The target is a T20D4.11-like domain-containing protein from the nematode Caenorhabditis briggsae.

Target sequence: MRKINTTCTDFLKCATKFKCGRTRKDVEEINKAVTLCDFHAFHLSPGWLDCVEKLDTTCVREWDPFPDLEGTEEENTVKQKEACRNFFGKDNCMEKEMLDMCSLDLWEDIRKHYLATNKVIKACDFD

The binder is an antibody Fv, with residues numbered sequentially along each chain.

Starting design: VH: QVQLKQSGPGLVQPGGSLSITCTVSGFSLTSYGVHWVRQSPGKGLEWLGVIFMYDTIKYNTPFTSRLSINKDNSKSQVFFKMNSLQSNDTAIYYCARSDYRNPHVLEYWGQGTLVTVSA VL: DIQMTQSPVILSVSPGERVSFSCRASQSISNELHWYQQRTNGSPRLLIKYATQSVSGIPSRFSGSGSGTDFTLSINSVESEDIADYYCQQSLRALLTFGAGTKLELK

Predicted structure:
């Protein structure tokens, strides 16, 4: 994980330079990589780590919006369907608990990062 | 104008129960959390627990078995109940509203309720 | 639990002097440190949030500094109405803790 974070940090420093003079399709692929690197970096941020320390609940422990899909095709379909139904926890508990125990600004950042990552990996269709 | 008004002082027998009502005005309990803090000469300011706008409740560990915090949003009231009081529970008890953006910052405080536990 | 240590226990100053209150955390709490004033027979009053941020309605003579484990509240010119107890409180963990307080008195 430390080596992956270092690679993303180095990539993010150069990303704007890589976009110059490139096609729209190339810029889209660079932007997808930026989104995934930003998602990883967010989970190392003090804001996220401080919030998680406040959330010692069943909701956060069971929250798995991007599950590992290493089973059979049938098992993976069930996992993906459940993860999308509960993208921010059962009964939206992650939103409620983060607003209660962390902050509005942090919840908005979390929501933006997770929805952006979902668009890149096409895990859930929220239409 | 934000206000938190607490029910008046209490005299409690050892082993008895304490109930305090915090009635709020100038804001909605659906938008802010309310914390409870007590103050005693022996232990100073001691955080007891909180009920948040989406009903998440947290208690300080020593009080988990004997403290109950509830609210009625429509009546703008927060209810504090503590059981099994002893002499070292003698203190001034406060309710305090958190900040919307910062739920652990205690922005507005009630006037306090003196609770005396005597034999 | 995060322990908050305030020093000194009592500060005695003359009107117009600058005064500083110290608060130390038993572990790093980043900037999650808040200051309260409590006058005799009064309720606590929020003065400074997140170590350095001003609070509406608080006189500008109050300021805060520090991060990590060491924090300071300062009054740049003490007034008689500032006679009170001063408390720090951490919010890094859901279990909130307060310092024991520093009493400010005038000579």
């Amino acid at each position: 994980m430390r080596k992956i974070n270092t690679t993303c940090t180095d990539f993010l420093k150069c990303a704007t330079k890589f976009k110059c003079g490139r096609t729209r399709k190339d810029v889209e692929e660079i932007n997808k990589a930026v989104t995934l690197c930003d998602f990883h970096a967010f989970h190392l941020s003090p804001g996220w780590l401080d919030c998680v320390e406040k959330l010692d609940t069943t909701c956060v422990r069971e929250w798995d919006p991007f599950p590992d899909l290493e089973g059979t095709e049938e098992e993976n379909t069930v996992k993906q369907k459940e993860a999308c139904r509960n993208f921010f926890g059962k009964d939206n508990c992650m939103e409620k608990e983060m607003l209660d125990m962390c902050s509005l600004d942090l919840w908005e950042d979390i929501r933006k990062h997770y929805l952006a990552t979902n668009k890149v990996i096409k895990a859930c269709d929220f239409d | 104008q934000v206000q938190l008004k607490q029910s008046g002082p209490g005299l409690v027998q050892p082993g008895g129960s304490l109930s305090i009502t915090c009635t709020v005005s100038g804001f909605s309990l659906t938008s802010y959390g309310v914390h409870w803090v007590r103050q005693s000469p022996g232990k100073g300011l001691e955080w007891l627990g909180v009920i948040f706008m989406y009903d998440t409740i947290k208690y300080n560990t020593p009080f988990t078995s004997r403290l109950s915090i509830n609210k009625d949003n429509s009546k703008s009231q927060v209810f504090f109940k503590m059981n099994s009081l002893q002499s070292n529970d003698t203190a001034i008890y406060y309710c305090a509203r958190s900040d919307y953006r910062n739920p652990h910052v205690l922005e507005y405080w009630g006037q306090g309720t003196l609770v005396t536990v005597s034999a | 639990d995060i322990q908050m240590t305030q020093s000194p226990v009592i500060l005695s100053v003359s009107p117009g002097e600058r005064v500083s209150f110290s608060c130390r955390a038993s572990q790093s709490i980043s900037n999650e440190l808040h200051w309260y004033q409590q006058r005799t027979n009064g309720s606590p009053r929020l003065l400074i949030k997140y170590a350095t941020q001003s609070v509406s309605g608080i006189p500008s003579r109050f300021s805060g500094s520090g991060s990590g484990t060491d924090f300071t509240l300062s009054i740049n010119s003490v007034e008689s109405e500032d006679i009170a107890d001063y408390y720090c409180q951490q919010s890094l963990r859901a279990l909130l803790t307060f310092g024991a307080g520093t009493k400010l008195e005038l000579k």

The site is a mostly helical surface formed by two stretches of the target, D50 to K54 and K96 to E108. It mixes charged side chains with the hydrophobic L99, M101 and L104. All structures and outcomes here are computed, so any effect on binding is a prediction and not a measurement. Each trial makes substitutions in the best design so far, the incumbent, and is compared with it.

## Trial 1: CDR-H3

Heavy-chain N102 has no stable contact with the target. Can N102D, which turns its amide into an acid, make a difference?

It scores above the starting design and becomes the incumbent. D102 makes no stable contact either, but the antibody shifts. Heavy-chain M53 leaves target L99, heavy-chain P103 leaves target C102, and heavy-chain H104 loses its hydrogen bond to the target M101 backbone. These changes do not explain the gain.

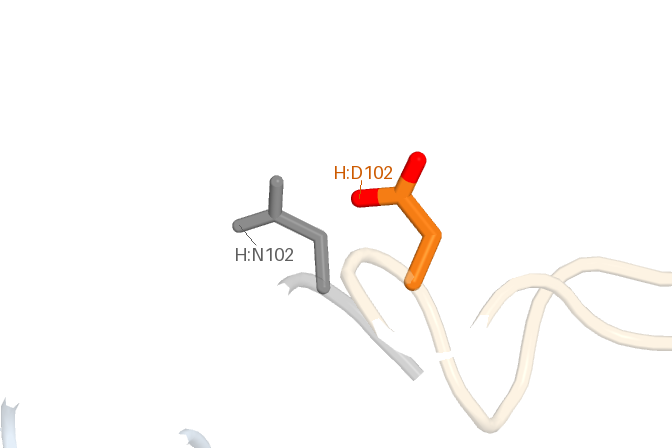
Heavy-chain N102D, with the old side chain gray and the new one orange; target residues, blue in these close-ups, are too distant to appear here. Here and below, any dashes link polar atoms that lie close in one sampled model; the text counts only contacts that most of the models share.

## Trial 2: CDR-H2

Heavy-chain F52 and T56 both lie against target D100 and M101, and T56 hydrogen-bonds to D100, partly through backbone. What happens with F52N+T56H?

The variant scores far below the incumbent, and no reliable binding mode is predicted. Asparagine offers less nonpolar surface than phenylalanine, and histidine may not reproduce threonine's hydrogen bonding. Either could be responsible.

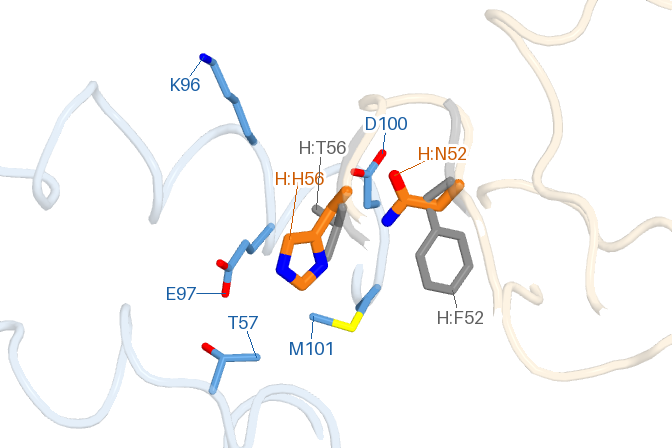
Heavy-chain F52N+T56H laid onto the incumbent's pose, near target D100 and M101.

## Trial 3: CDR-H3 and CDR-L1

Heavy-chain L106 has no lasting target contact. Light-chain E32 forms a salt bridge with target K54 but also sits near the like-charged D50. How does heavy-chain L106M + light-chain E32R fare?

The pair scores above the incumbent and is carried forward. Light-chain R32 forms a salt bridge with target D50, while heavy-chain M106 stays out of contact. The pose shifts: heavy-chain M53 returns to target L99, heavy-chain Y100 rests on target L104, and heavy-chain R101 gains a backbone-to-backbone hydrogen bond with L104. Turning repulsion into attraction plausibly helps, although neither substitution is tested alone.

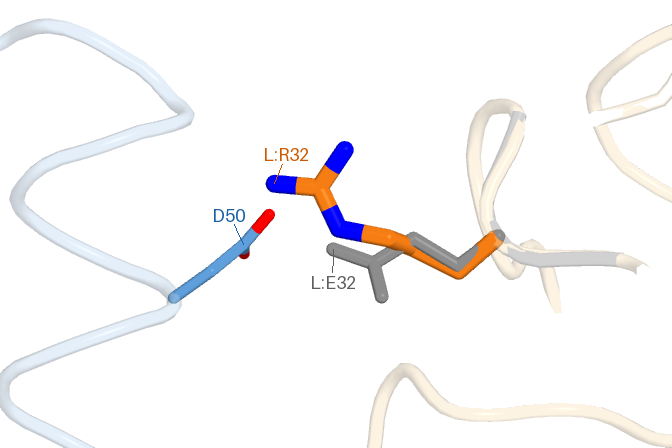
Light-chain E32R near target D50, with the old binder laid onto the new pose.

## Trial 4: CDR-H2 and CDR-L1

Heavy-chain F52 covers target D100 and M101, and light-chain R32 pairs with target D50. What comes of heavy-chain F52Y + light-chain R32Q?

This design scores far below the incumbent. Y52 keeps the same partners, but Q32 has no stable contact. Heavy-chain M53 and T56 lose backbone hydrogen bonds to target D100, and T56 stops packing there. The added hydroxyl may disturb the loop, the missing salt bridge may matter, or both.

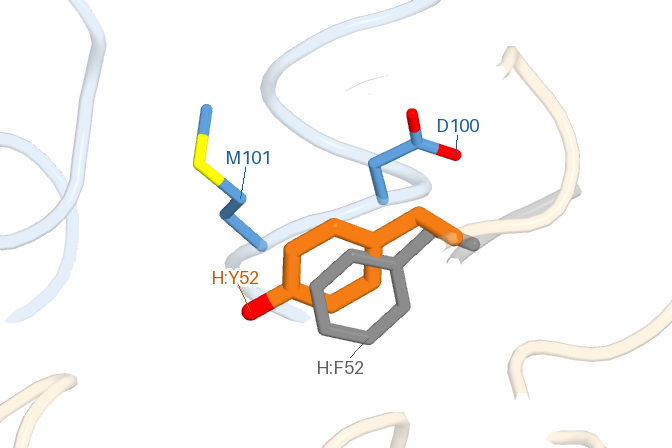
Heavy-chain F52Y beside target D100 and M101.

## Trial 5: CDR-H2

Heavy-chain F52 and K58 both touch target M101, and F52 also meets D100. With that acid nearby, what do the two arginines of F52R+K58R do?

They score far below the incumbent, and the complex can no longer be placed with confidence. Charged guanidinium groups may be poor neighbors for a methionine, though the two effects cannot be separated.

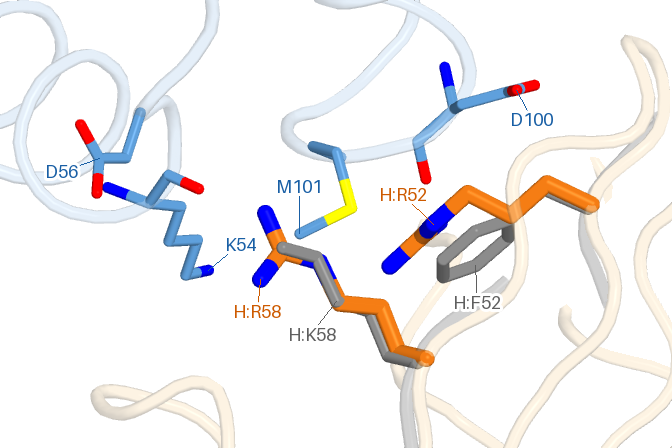
Heavy-chain F52R+K58R laid onto the incumbent's pose, with target K54, D56, D100 and M101.

## Trial 6: CDR-H2 and CDR-H3

Heavy-chain D55 only grazes target D100. Heavy-chain R101 lies against target L104, hydrogen-bonds to its backbone and forms a salt bridge with target D105. How does D55K+R101Y compare?

It scores far below the incumbent, with no dependable pose. Losing the charge that pairs with D105 is a possible cause, but the charge reversal at heavy-chain position 55 could also contribute.

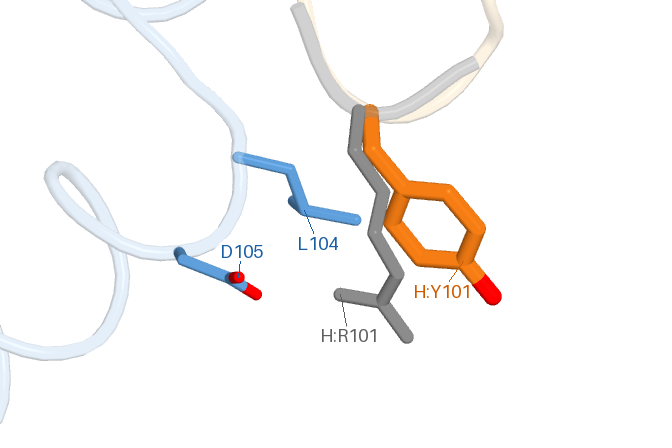
Heavy-chain R101Y with target L104 and D105.

## Trial 7: CDR-H3

What about heavy-chain R101Y alone, replacing the arginine that meets target L104 and D105?

Even by itself, it scores far below the incumbent. Tyrosine keeps the packing and the backbone hydrogen bond with L104, but the D105 salt bridge is gone, as is the bond from heavy-chain H104 to the target M101 backbone. This suggests that arginine's charge supplies something that packing alone cannot.

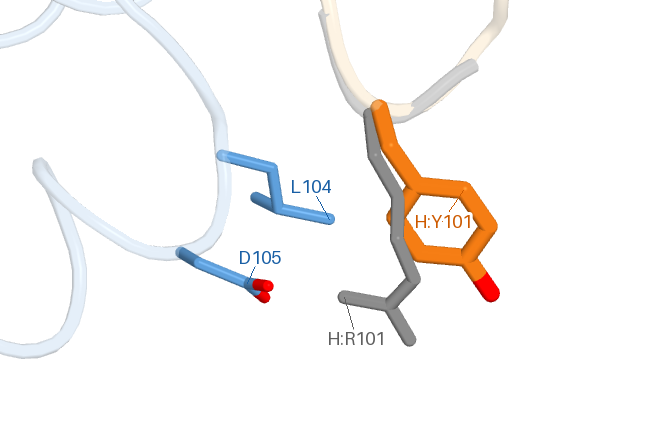
The single substitution heavy-chain R101Y beside target L104 and D105.

## Trial 8: CDR-H2 and CDR-H3

Heavy-chain Y54 spans target K96, L99 and D100, with a backbone hydrogen bond to D100. Heavy-chain P103 rests on target D100 and C102. Where does Y54H+P103V land?

It scores far below the incumbent and yields no trustworthy complex. Histidine's smaller ring may cover less of the helix, while valine lacks the proline ring that may hold CDR-H3 in shape.

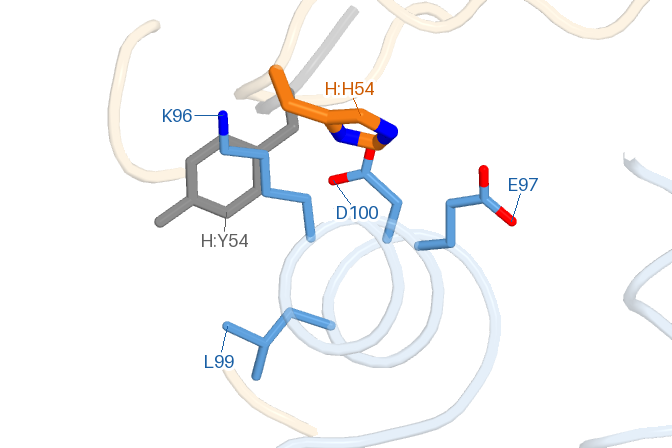
Heavy-chain Y54H laid onto the incumbent's pose, with target K96, E97, L99 and D100.

## Trial 9: CDR-H2 and CDR-H3

Heavy-chain F52 sits against target D100 and M101, while heavy-chain D102 just brushes target C102 and S103. What follows from placing tyrosine at both, as F52Y+D102Y?

The result scores far below the incumbent, and its pose is uncertain. Both designs containing F52Y have fared badly, hinting that the hydroxyl is unwelcome, but each carries a second substitution.

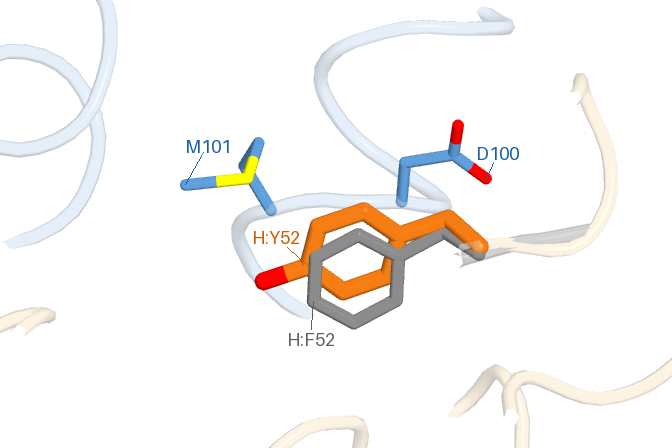
Heavy-chain F52Y laid onto the incumbent's pose, near target D100 and M101.

## Trial 10: CDR-H3

Heavy-chain Y100 leans on target L104, and heavy-chain P103 on target D100 and C102. How does the loop respond to Y100Q+P103I?

The variant scores far below the incumbent, without a convincing placement on the target. Glutamine is probably a poorer partner for leucine than an aromatic ring is, and the proline is again missing. Neither explanation is tested separately.

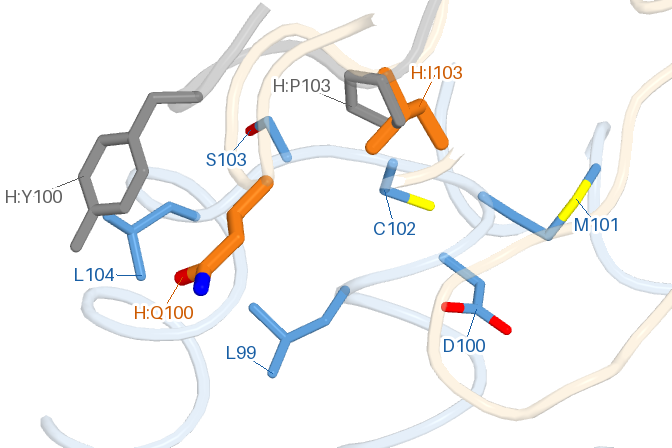
Heavy-chain Y100Q+P103I laid onto the incumbent's pose, along target L99 to L104.

## Trial 11: CDR-H2

Heavy-chain F52 lays its ring against target D100 and M101. What does F52N do on its own?

It scores far below the incumbent, and no reliable pose emerges. This substitution is therefore enough to cause a large drop. Every replacement tried here is more polar than phenylalanine, which suggests that the patch favors a nonpolar ring.

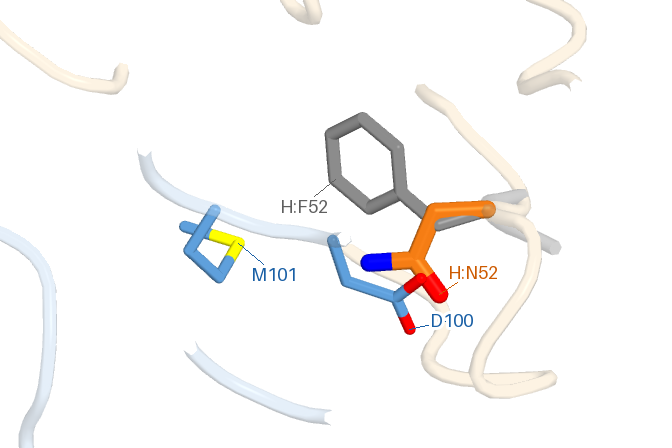
Heavy-chain F52N laid onto the incumbent's pose, beside target D100 and M101.

## Trial 12: CDR-H2

Heavy-chain K58 packs against target M101. What if K58M puts an uncharged side chain of similar length there?

The design scores far below the incumbent and has no well-defined pose. Methionine should be able to pack in much the same way, so the contact does not explain the drop. Lysine may have some other role on this acid-rich surface.

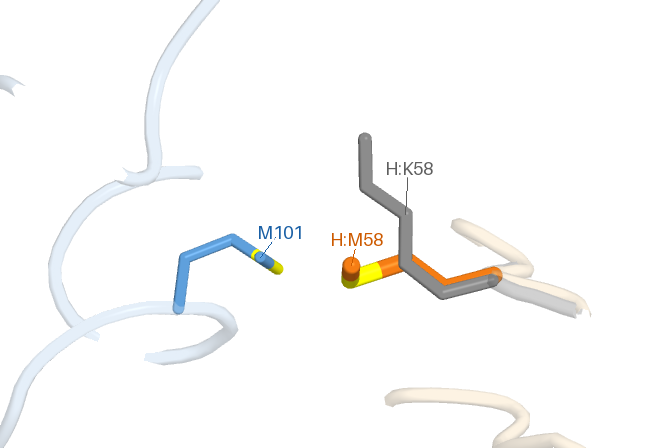
Heavy-chain K58M laid onto the incumbent's pose, next to target M101.

## Trial 13: CDR-H3 and CDR-L1

Heavy-chain R101 engages target L104 and D105, and light-chain R32 bridges to target D50. What is the effect of heavy-chain R101Y + light-chain R32K?

Together they score far below the incumbent, leaving the binding mode unresolved. R101Y already causes a large drop alone, so this says little about whether lysine can serve beside D50.

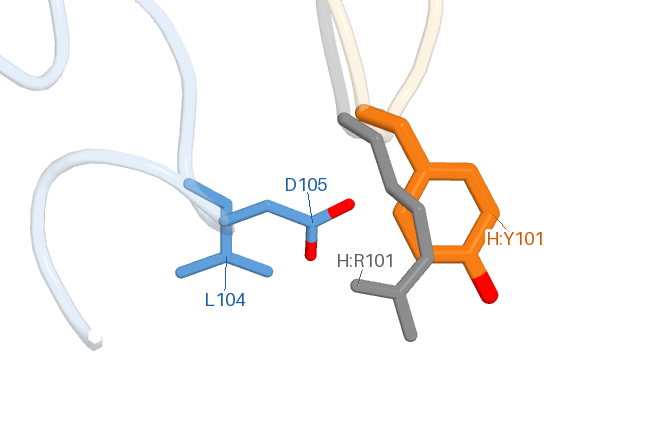
Heavy-chain R101Y laid onto the incumbent's pose, with target L104 and D105.

## Trial 14: CDR-H2

Heavy-chain M53 touches target L99 and makes a backbone hydrogen bond to target D100. How does the positively charged M53R fare?

It scores above the incumbent and takes its place. R53 only skims L99 and D100. Light-chain L92 gains a backbone hydrogen bond to target K54, while heavy-chain H104 loses its bond to the target M101 backbone. Extra positive charge near an acidic surface may help, but no new salt bridge confirms that.

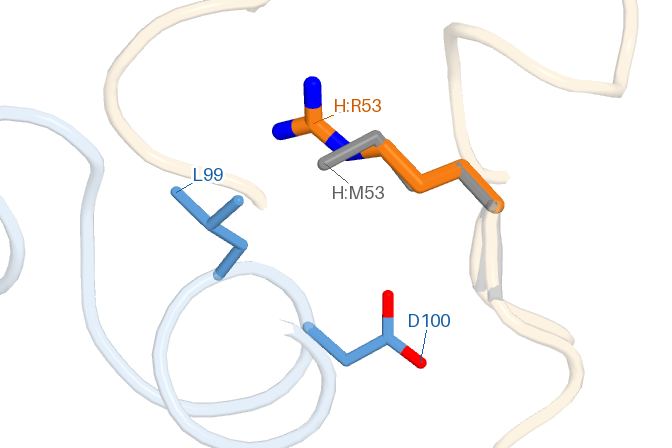
Heavy-chain M53R near target L99 and D100.

## Trial 15: CDR-H2 and CDR-H3

Heavy-chain T56 hydrogen-bonds to target D100 and packs against it and M101, while heavy-chain R101 meets target L104 and D105. What happens with T56Y+R101E?

The pair scores far below the incumbent. Y56 reaches target K96, E97 and D100 and hydrogen-bonds to E97, but gives up the bonds to D100 and the M101 contact. E101 keeps the backbone bond with L104 yet puts a negative charge beside D105. That repulsion and the lost bonds probably outweigh the new contacts.

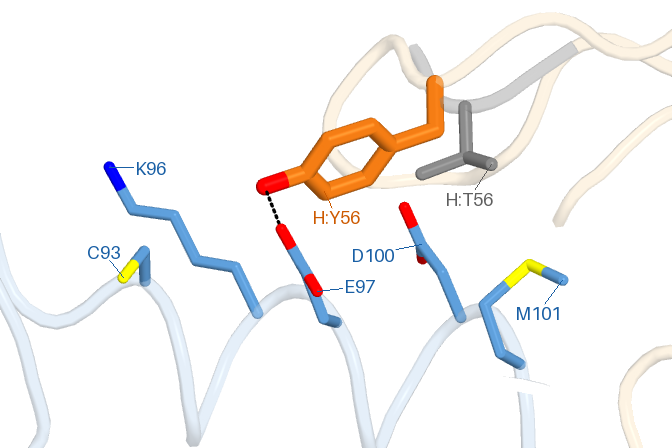
Heavy-chain T56Y with target K96, E97, D100 and M101.

## Trial 16: CDR-H3 and CDR-L3

Heavy-chain V105 has no stable target contact, and light-chain A94 hardly reaches target K54 and M101. What do the larger side chains of heavy-chain V105I + light-chain A94Y bring?

This variant scores above the incumbent and replaces it. Light-chain Y94 packs against target K54, heavy-chain I105 remains out of contact, and heavy-chain K58 leaves target M101. An aromatic ring suits lysine's long hydrocarbon stem and may account for the gain, though I105 could contribute indirectly.

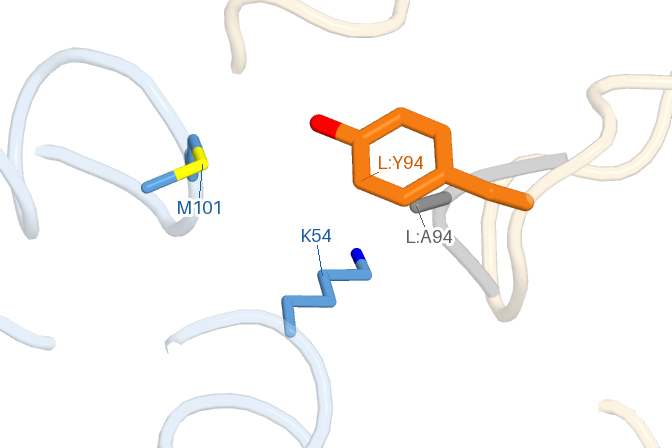
Light-chain A94Y beside target K54 and M101.

## Trial 17: CDR-H2 and CDR-H3

Heavy-chain Y54 covers target K96, L99 and D100, and heavy-chain R101 contacts target L104 and D105. How does Y54E+R101S compare?

It scores far below the incumbent, with no credible pose. Glutamate would replace a broad ring with an acid near D100, and serine cannot form the D105 salt bridge. Both are plausible causes.

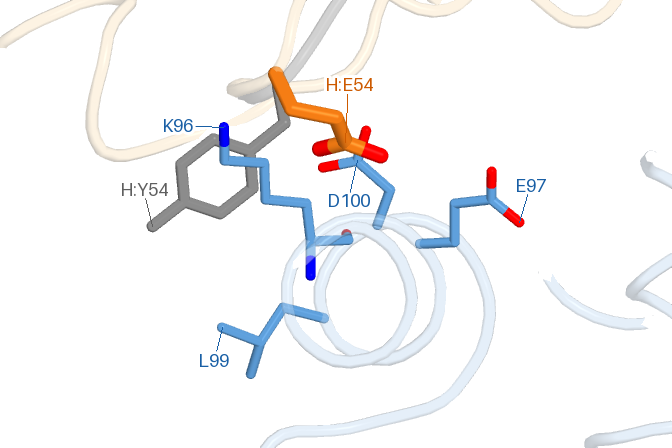
Heavy-chain Y54E laid onto the incumbent's pose, with target K96, E97, L99 and D100.

## What the target favors

The best design comes from trial 16 and carries heavy-chain M53R+N102D+V105I+L106M and light-chain E32R+A94Y. It scores far above the start, and its interface is predicted with confidence.

Final design: VH: QVQLKQSGPGLVQPGGSLSITCTVSGFSLTSYGVHWVRQSPGKGLEWLGVIFRYDTIKYNTPFTSRLSINKDNSKSQVFFKMNSLQSNDTAIYYCARSDYRDPHIMEYWGQGTLVTVSA VL: DIQMTQSPVILSVSPGERVSFSCRASQSISNRLHWYQQRTNGSPRLLIKYATQSVSGIPSRFSGSGSGTDFTLSINSVESEDIADYYCQQSLRYLLTFGAGTKLELK

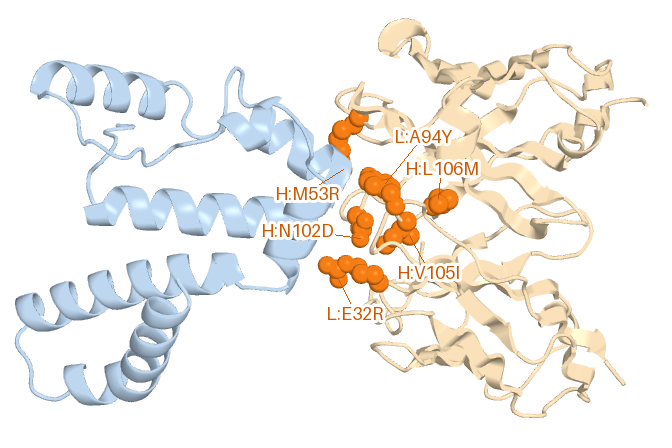
The final complex, with the target pale blue, the binder pale orange and the changed side chains as orange spheres.

Around target L99, D100 and M101, the predictions favor a nonpolar ring at heavy-chain F52, a broad aromatic at Y54 and a small hydrogen-bonding residue at T56, with P103 and H104 packing alongside. At target L104 and D105, they favor the ring of heavy-chain Y100 and the positive charge of R101. Single substitutions support keeping heavy-chain F52, R101 and, less explicably, K58, and they favor R53 and D102. The evidence for Y54, T56, Y100 and P103 comes from contacts and paired changes.

On the light chain, the predictions favor positive charge near target D50, although in the final model R93 makes that salt bridge and R32 does not. Target K54 takes a backbone hydrogen bond from light-chain S91 and packs against the ring of Y94.

The predictions argue against acids facing target D50 or D105, polar replacements for the heavy-chain aromatics, and trading away the hydrogen bonds to target D100. The gains all come from altering residues at the margins of the interface while leaving its core intact.